# Fitting an antibody Fv to an Acinetobacter SinR family protein

The surface this antibody covers, on a SinR family protein from Acinetobacter, consists of helices and adjoining loops that mix nonpolar and charged side chains.

Target sequence: MAVYSITYDLIKTKDYEKLFKGIELISGGNWARPTASQWLISSTKTSAQVRDYLLGCIDTDDKLFVVEIKPDTWASWNISKNVESWFLKPSI

Starting Fv: VH: QVQLQESGAGLVKPSETLSLTCGVAGGSISGLFLSWIRQPPGKGLEWIGEIIHEVPANYNPSLKSRVTISVDTSKSQFSLKLSSVTAADTAVYYCARSSSEIKNPHIIAYWGQGTLVTVSS VL: DIQMTQSPSILSASVGDRVTITCRASQSVKKYLAWYQQKPGKAPTLVIYDATNLQSGVPSRFSGTESGTEFTLTISSLQPDDFATYYCQQYYSRPYTFGQGTKLEIK

Modelled complex:
Amino acid sequence: MAVYSITYDLIKTKDYEKLFKGIELISGGNWARPTASQWLISSTKTSAQVRDYLLGCIDTDDKLFVVEIKPDTWASWNISKNVESWFLKPSI
Amino acid sequence: QVQLQESGAGLVKPSETLSLTCGVAGGSISGLFLSWIRQPPGKGLEWIGEIIHEVPANYNPSLKSRVTISVDTSKSQFSLKLSSVTAADTAVYYCARSSSEIKNPHIIAYWGQGTLVTVSS
Amino acid sequence: DIQMTQSPSILSASVGDRVTITCRASQSVKKYLAWYQQKPGKAPTLVIYDATNLQSGVPSRFSGTESGTEFTLTISSLQPDDFATYYCQQYYSRPYTFGQGTKLEIK
């Protein structure tokens, strides 16, 4: 299992709903959303696999970045307790 | 090496649903973009849509209300359903997929042989 | 939708000729353009991707160029096997769209 940070920047007034549904699906529901443009997921997929799946949810001119993070080396300010609790789950 | 094969009824009555299945030989289709394209006899190519497993499909807006693409990874198959067909839907239908050897997965790299579907009474 | 316009519609040439087929996009597609070859009764096959990259197994006499919204496919020395219809296709923005085709006839 790896933890990924997914960040994005969609060009124009595109429908974010498709991207959000895609992230929920590929994470198997194991996700948190610290900010409006950032999701965290736990997954057995590689970063390239995560990117390729999410490319079906966005256009070629949109920006997408997937990076593996260390789940035990984080710091936050003004983030919901639900997101902070996500890092404490035993399966992370 | 890579082989795609369309199958399904070659004759469909107007107002009914066109249904095709594409079998993909040579391994898992998980993680690949899978596409349907059609070509009316003697005419050009029209992109119908694409799917990558676990993610909702993308459809040509001209067909979106009538089209469904789905995947069955356990059978290495994906399908096309096109409802409420008319004579204008008569075409050769191709299935296609991306290549894991090309870094840009949007590129349609391998095509099936195509199957003619005729919409007629 | 991005319209792809090919020219000419029909091209007659002799074996050994250098031929060029043009595709123009109605707006920028950056490099996200492919060329396909289709022989009568057969499926299309990928020739060029990302405007200039030759697909594996395609002869080196095929090449592609990009200049703004104009793309070309060039065959440097036409062979009998090159008789076909050629389509450009953009994959920059959905729906992905094809040019109307250029039929290359051997004179």

The prefixes H: and L: mark the antibody's heavy and light chains, and unprefixed residues belong to the target. Numbering is sequential along each chain. All structures and effects on binding are computed predictions, not measurements.

## Round 1

The starting design, the current lead for now, receives H:I52L, H:P105T and L:R94G. It has no reliable placement on the target, so the old residues' contacts are unknown. The variant is predicted to bind worse and is discarded. It cannot be placed either, leaving the result unexplained.

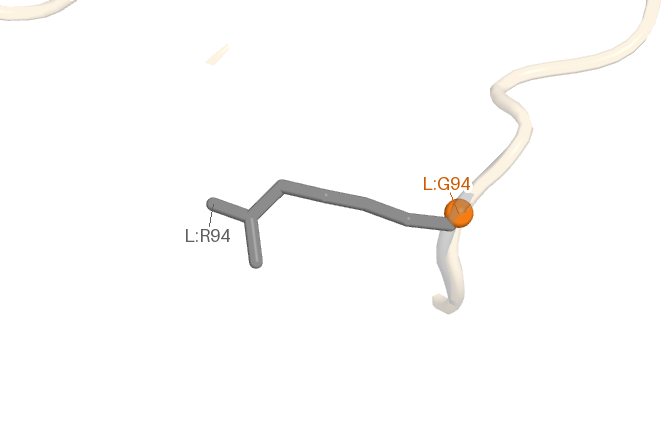
L:R94G with the old binder laid onto the new pose, old side chain gray and new orange; target residues, blue in other close-ups, are too distant to draw. In every panel, a dashed line is a polar contact in that particular model; the text counts only contacts that most of the models share.

## Round 2

A single change, L:Y92V, replaces a CDR-L3 tyrosine whose contacts are likewise unknown. The modelled interaction gets stronger, and the variant becomes the current lead. The Fv now has a defined position, with L:Val92 against Asp61 and its backbone hydrogen-bonded to that of Thr60. A smaller side chain probably lets the two backbones meet.

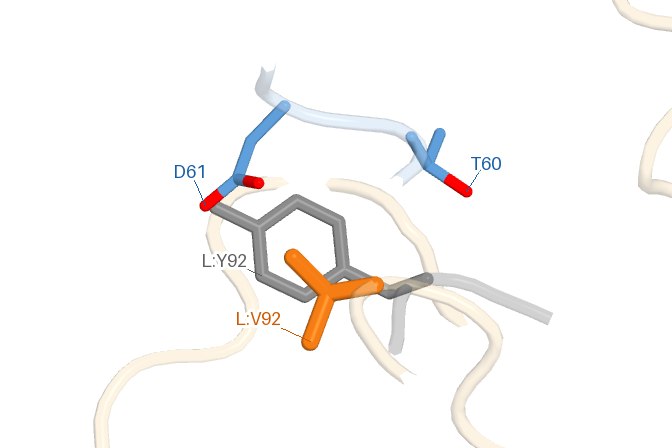
L:Y92V beside Thr60 and Asp61.

## Round 3

This round combines H:H106Y, L:V92W and L:R94L. H:His106 rests against Leu55 and Thr60, and L:Val92 meets Thr60 and Asp61. L:Arg94 forms a salt bridge with Asp59 and hydrogen bonds to the backbone of Leu55 and Ile58.

The predicted effect is strongly negative, and the current lead stays. The Fv loses its reliable placement. Leucine cannot replace arginine's polar bonds, and the larger rings may crowd the target's loop, but these causes cannot be separated.

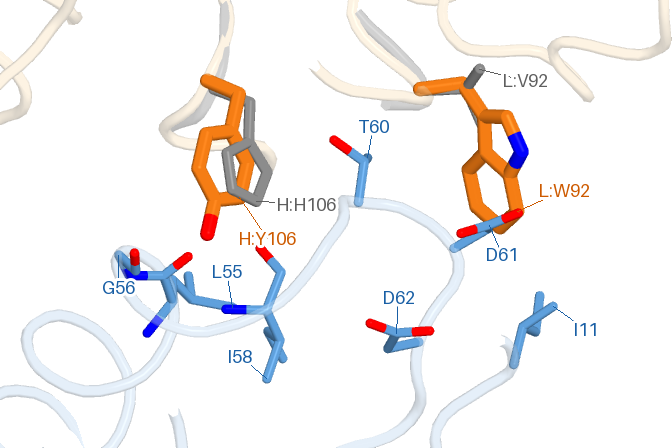
H:H106Y and L:V92W laid onto the earlier design's pose, near Leu55, Thr60 and Asp61.

## Round 4

Next come H:H53W, H:N58D and H:N104R. H:His53 grazes Tyr53 and H:Asn104 grazes Thr60, while H:Asn58 hydrogen-bonds to Lys18 and the Gly56 backbone.

Predicted binding is worse, so none is kept. The model no longer settles on a position. One possible cause is that aspartate, though attractive to lysine, cannot donate a hydrogen bond to a backbone carbonyl as asparagine can.

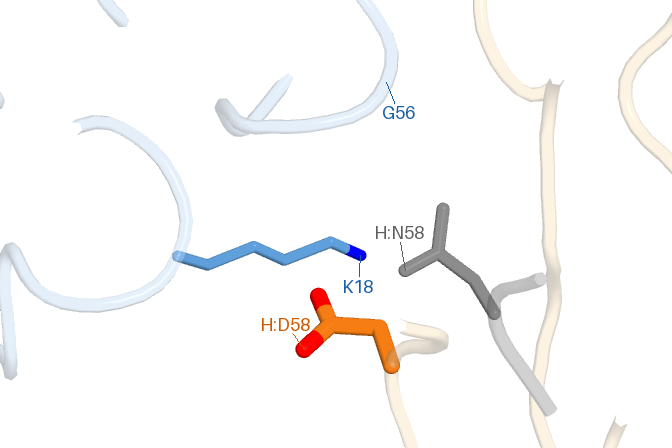
H:N58D with Lys18 and Gly56.

## Round 5

H:G31F and L:S93K enlarge two small residues. H:Gly31 makes no consistent contact, and L:Ser93 only brushes Lys12 and Asp59.

The pair has a positive predicted effect and joins the current lead. H:Phe31 lies against Gln49 and Tyr53, while L:Lys93 forms salt bridges with Asp59 and Asp61 despite approaching Lys14. New hydrogen bonds link H:Ser30 to Tyr53 and H:His106 to Leu55. The ring plausibly helps by covering helix surface that glycine leaves bare, although neither change is tested alone.

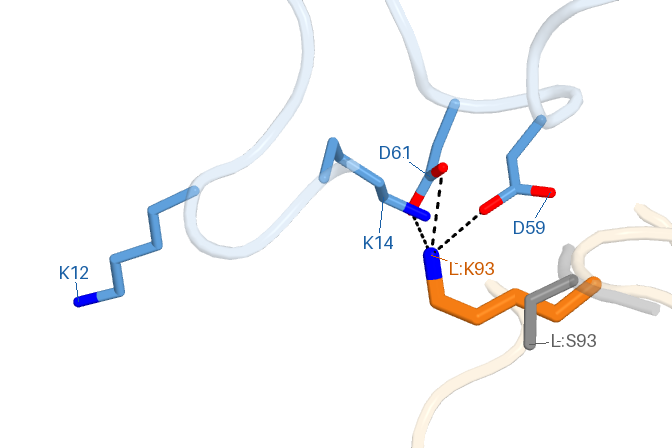
L:S93K among Lys12, Lys14, Asp59 and Asp61.

## Round 6

H:H106Q, L:Y32H and L:V92A alter three neighbors of Thr60. H:His106 also touches Leu55, and L:Val92 touches Asp61.

The modelled interaction gets weaker, and the changes are dropped. H:Gln106 hydrogen-bonds to Thr60 and the Leu55 backbone, and L:His32 still meets Thr60. L:Ala92 keeps its backbone bond but loses Asp61. The extra hydrogen bond apparently fails to repay the lost packing.

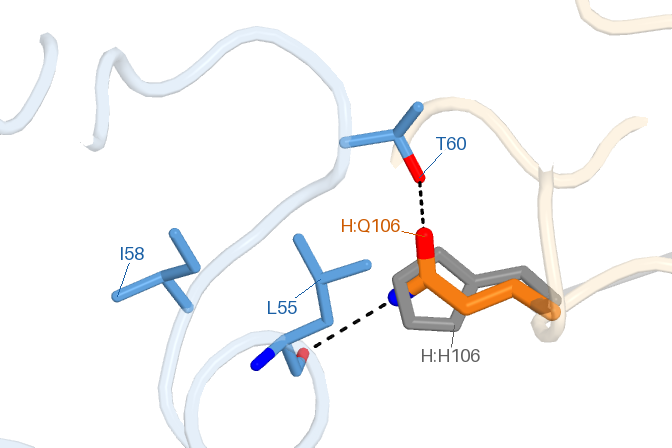
H:H106Q with Leu55, Ile58 and Thr60.

## Round 7

H:H106L, L:Y91L and L:Y96F also surround Thr60. H:His106 contacts it and hydrogen-bonds to the Leu55 backbone, L:Tyr91 bonds to it through the main chain, and L:Tyr96 just reaches it.

This variant is predicted to bind better and becomes the current lead. H:Leu106 sits against Thr60, L:Leu91 retains the backbone bond, and L:Phe96 remains marginal. L:Val92 gains another hydrogen bond to Thr60, H:Phe33 reaches Asp52, and L:Arg94 reaches Gly56. L:Lys93 loses both salt bridges, suggesting that close fit matters more here than those charge pairs.

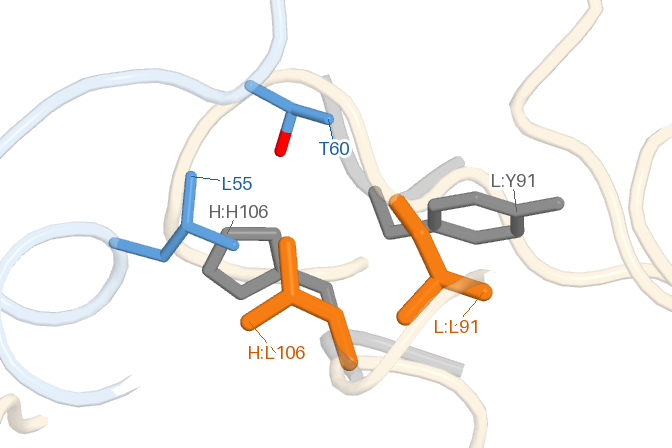
H:H106L and L:Y91L near Leu55 and Thr60.

## Round 8

The changes are H:I52V, H:L106G and L:F96W. H:Ile52 covers Asp52 and Tyr53, H:Leu106 presses on Thr60, and L:Phe96 skims it.

The predicted effect is negative, leaving the current lead in place. H:Val52 reaches only Tyr53, H:Gly106 has no lasting contact, and L:Trp96 gains none. H:Phe33 and H:Pro105 also lose Asp52. The shortened side chains probably leave gaps.

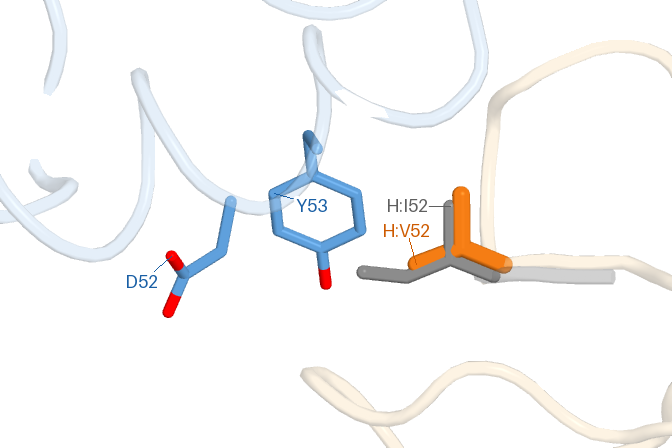
H:I52V beside Asp52 and Tyr53.

## Round 9

H:E54K reverses a charge, and L:F96Y restores a tyrosine. H:Glu54 forms a salt bridge with Lys45 and touches Tyr53, while L:Phe96 lies at the fringe of Thr60.

The modelled interaction weakens, so neither is retained. L:Tyr96 stays marginal, and H:Lys54 puts positive charge beside Lys45. Repulsion is a likely cause, and the returning salt bridges of L:Lys93 do not compensate.

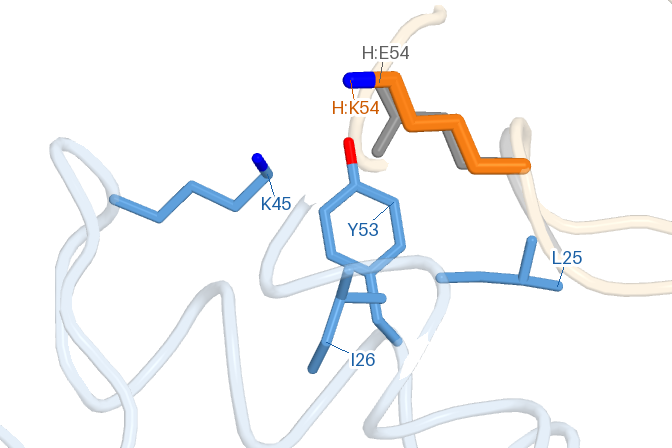
H:E54K with Leu25, Ile26, Lys45 and Tyr53.

## Round 10

H:F31L and H:F33N remove two rings, while H:K103W adds one. H:Phe31 covers Gln49 and Tyr53, H:Phe33 spans Asp52, Leu55 and Gly56, and H:Lys103 scarcely reaches Arg51.

The variant is predicted to bind far worse and is set aside. No dependable placement remains. The phenylalanines may supply a broad nonpolar face that leucine and polar asparagine cannot match, though the tryptophan could also interfere.

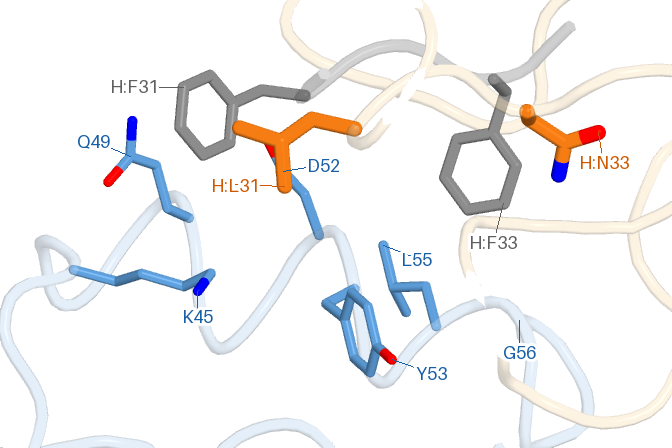
H:F31L and H:F33N near Gln49, Asp52, Tyr53, Leu55 and Gly56.

## Round 11

H:I29V, H:V55D and H:L106G arrive together. H:Ile29 has no regular target partner, H:Val55 touches Tyr53, and H:Leu106 touches Thr60.

The modelled interaction gets much weaker, and the current lead stands. With the placement now uncertain, contacts offer no explanation. Glycine at H:106 also features in round 8, making it a suspect without isolating it.

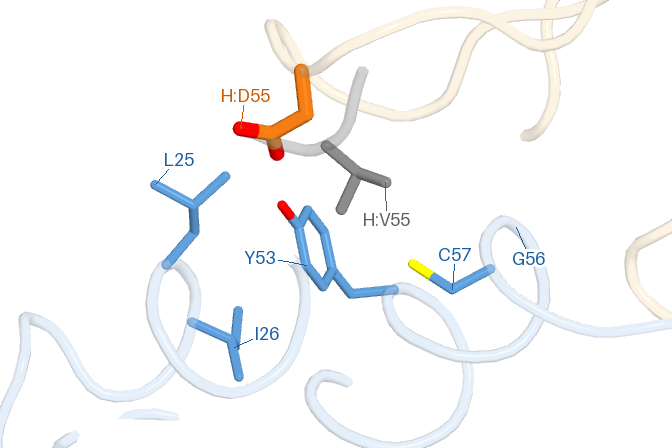
H:V55D with Leu25, Ile26, Tyr53, Gly56 and Cys57.

## Round 12

This round tries H:F31M, H:I52F and L:Y32M. H:Phe31 contacts Gln49 and Tyr53, H:Ile52 contacts Asp52 and Tyr53, and L:Tyr32 leans on Thr60.

A large negative predicted effect rules the set out. H:Phe52 keeps both partners, but H:Met31 loses Tyr53 and L:Met32 hardly reaches Thr60. Flexible methionines may be poor substitutes for flat rings, and added bulk at H:52 may disturb the fit.

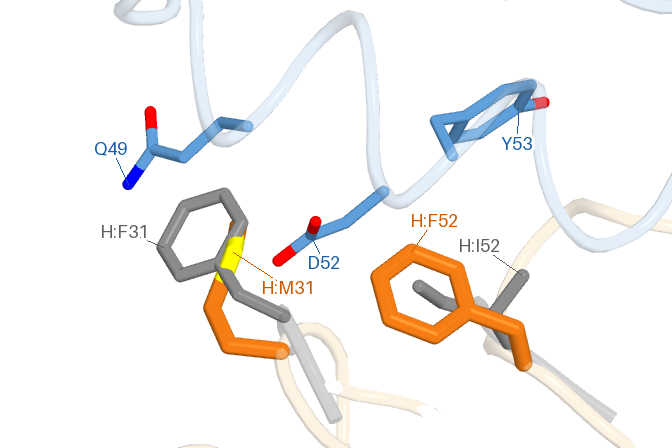
H:I52F and H:F31M with Gln49, Asp52 and Tyr53.

## Round 13

H:V55D, H:P56V and H:A57T alter consecutive CDR-H2 residues. H:Val55 touches Tyr53, H:Pro56 touches Leu25, and H:Ala57 has no stable contact.

Predicted binding improves, and all three enter the current lead. H:Asp55 lies against Leu25 and hydrogen-bonds to Tyr53, H:Val56 covers Tyr53, Gly56 and Cys57, and the H:Thr57 backbone bonds to Lys18. H:Phe31 gains Ile26 and Lys45, although H:Glu54 loses its salt bridge. Removing proline may let the loop wrap around Tyr53. H:V55D also appears in round 11, showing why a group's outcome cannot be assigned to each member.

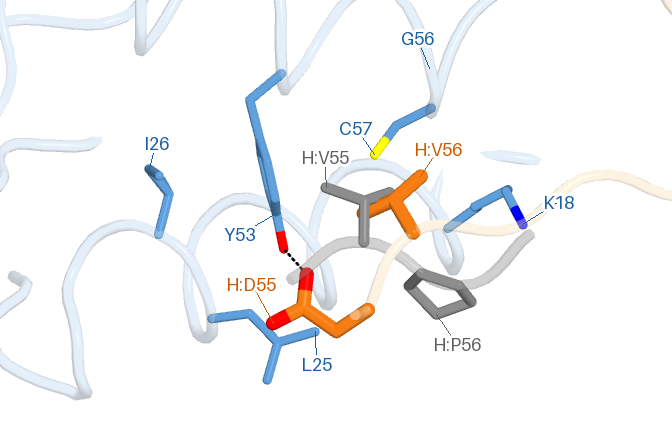
H:V55D and H:P56V near Lys18, Leu25, Tyr53, Gly56 and Cys57.

## Round 14

H:I52W and L:Y32R replace the isoleucine over Asp52 and Tyr53 and the tyrosine against Thr60.

The modelled interaction becomes far weaker, and both are dropped. Each new residue keeps the old partners, and H:Trp52 adds Gln49. However, H:Phe31 loses Tyr53, H:Asp55 loses Leu25, and L:Lys30 loses Asp61. The bulky tryptophan may displace its neighbors, though arginine could contribute.

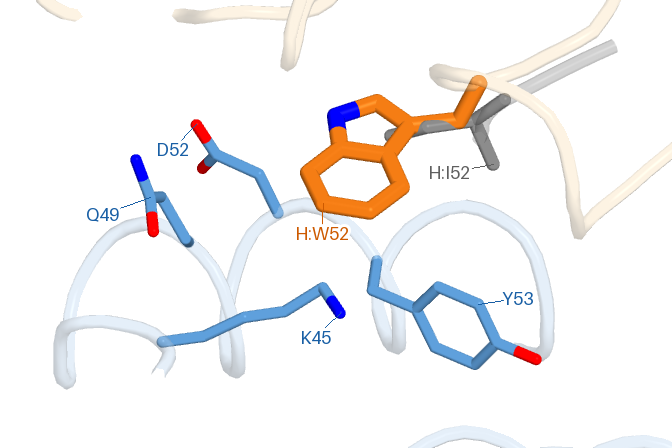
H:I52W with Lys45, Gln49, Asp52 and Tyr53.

## Round 15

H:I102L and H:I108A accompany the reversion L:K93S. Neither isoleucine consistently touches the target, while L:Lys93 rests against Asp59.

Predicted binding is essentially unchanged, and the current lead is retained. The new heavy-chain residues also lack steady contacts, and L:Ser93 only brushes Asp59. These side chains seem to matter little here.

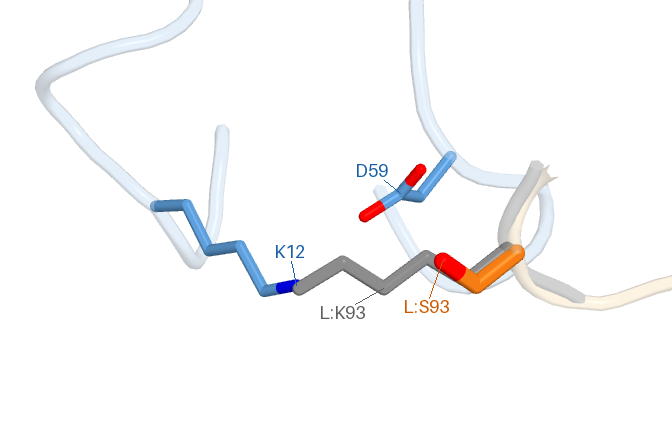
L:K93S beside Lys12 and Asp59.

## The resulting design

The best design comes from round 13 and is predicted to bind far better than the start, with moderate confidence in its modelled interface. It carries H:G31F, H:V55D, H:P56V, H:A57T, H:H106L, L:Y91L, L:Y92V, L:S93K and L:Y96F.

Final Fv: VH: QVQLQESGAGLVKPSETLSLTCGVAGGSISFLFLSWIRQPPGKGLEWIGEIIHEDVTNYNPSLKSRVTISVDTSKSQFSLKLSSVTAADTAVYYCARSSSEIKNPLIIAYWGQGTLVTVSS VL: DIQMTQSPSILSASVGDRVTITCRASQSVKKYLAWYQQKPGKAPTLVIYDATNLQSGVPSRFSGTESGTEFTLTISSLQPDDFATYYCQQLVKRPFTFGQGTKLEIK

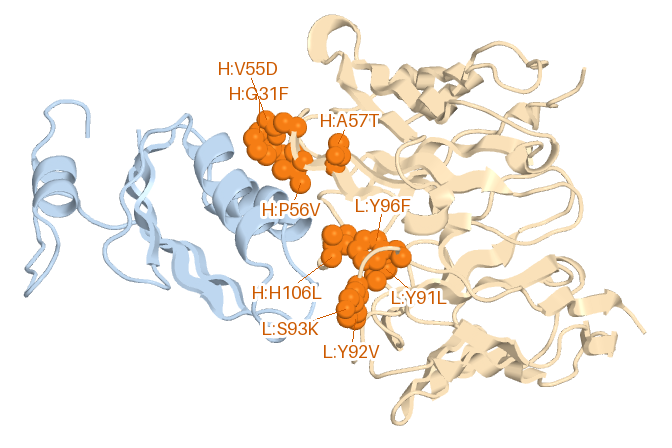
The final complex, with the target pale blue, the binder pale orange and side chains that differ from the start as orange spheres.

## What this target wants

Along the helix from Gln49 to Cys57, the predictions favor aromatic rings at H:31 and H:33 and a medium, branched isoleucine at H:52. H:Asp55, H:Val56 and H:Thr57 are favored as a group, beside an asparagine at H:58 that bonds to Lys18 and Gly56.

Around Thr60, they favor a compact valine at L:92, the only change tested alone, with backbone hydrogen bonds from L:91 and L:92. Leucine at H:106 and tyrosine at L:32 supply packing, and arginine at L:94 bonds to the target's backbone.

Mostly on the evidence of combined changes, the predictions disfavor removing those rings or that arginine, shrinking or enlarging H:52, placing glycine at H:106, and setting positive charge at H:54 beside Lys45.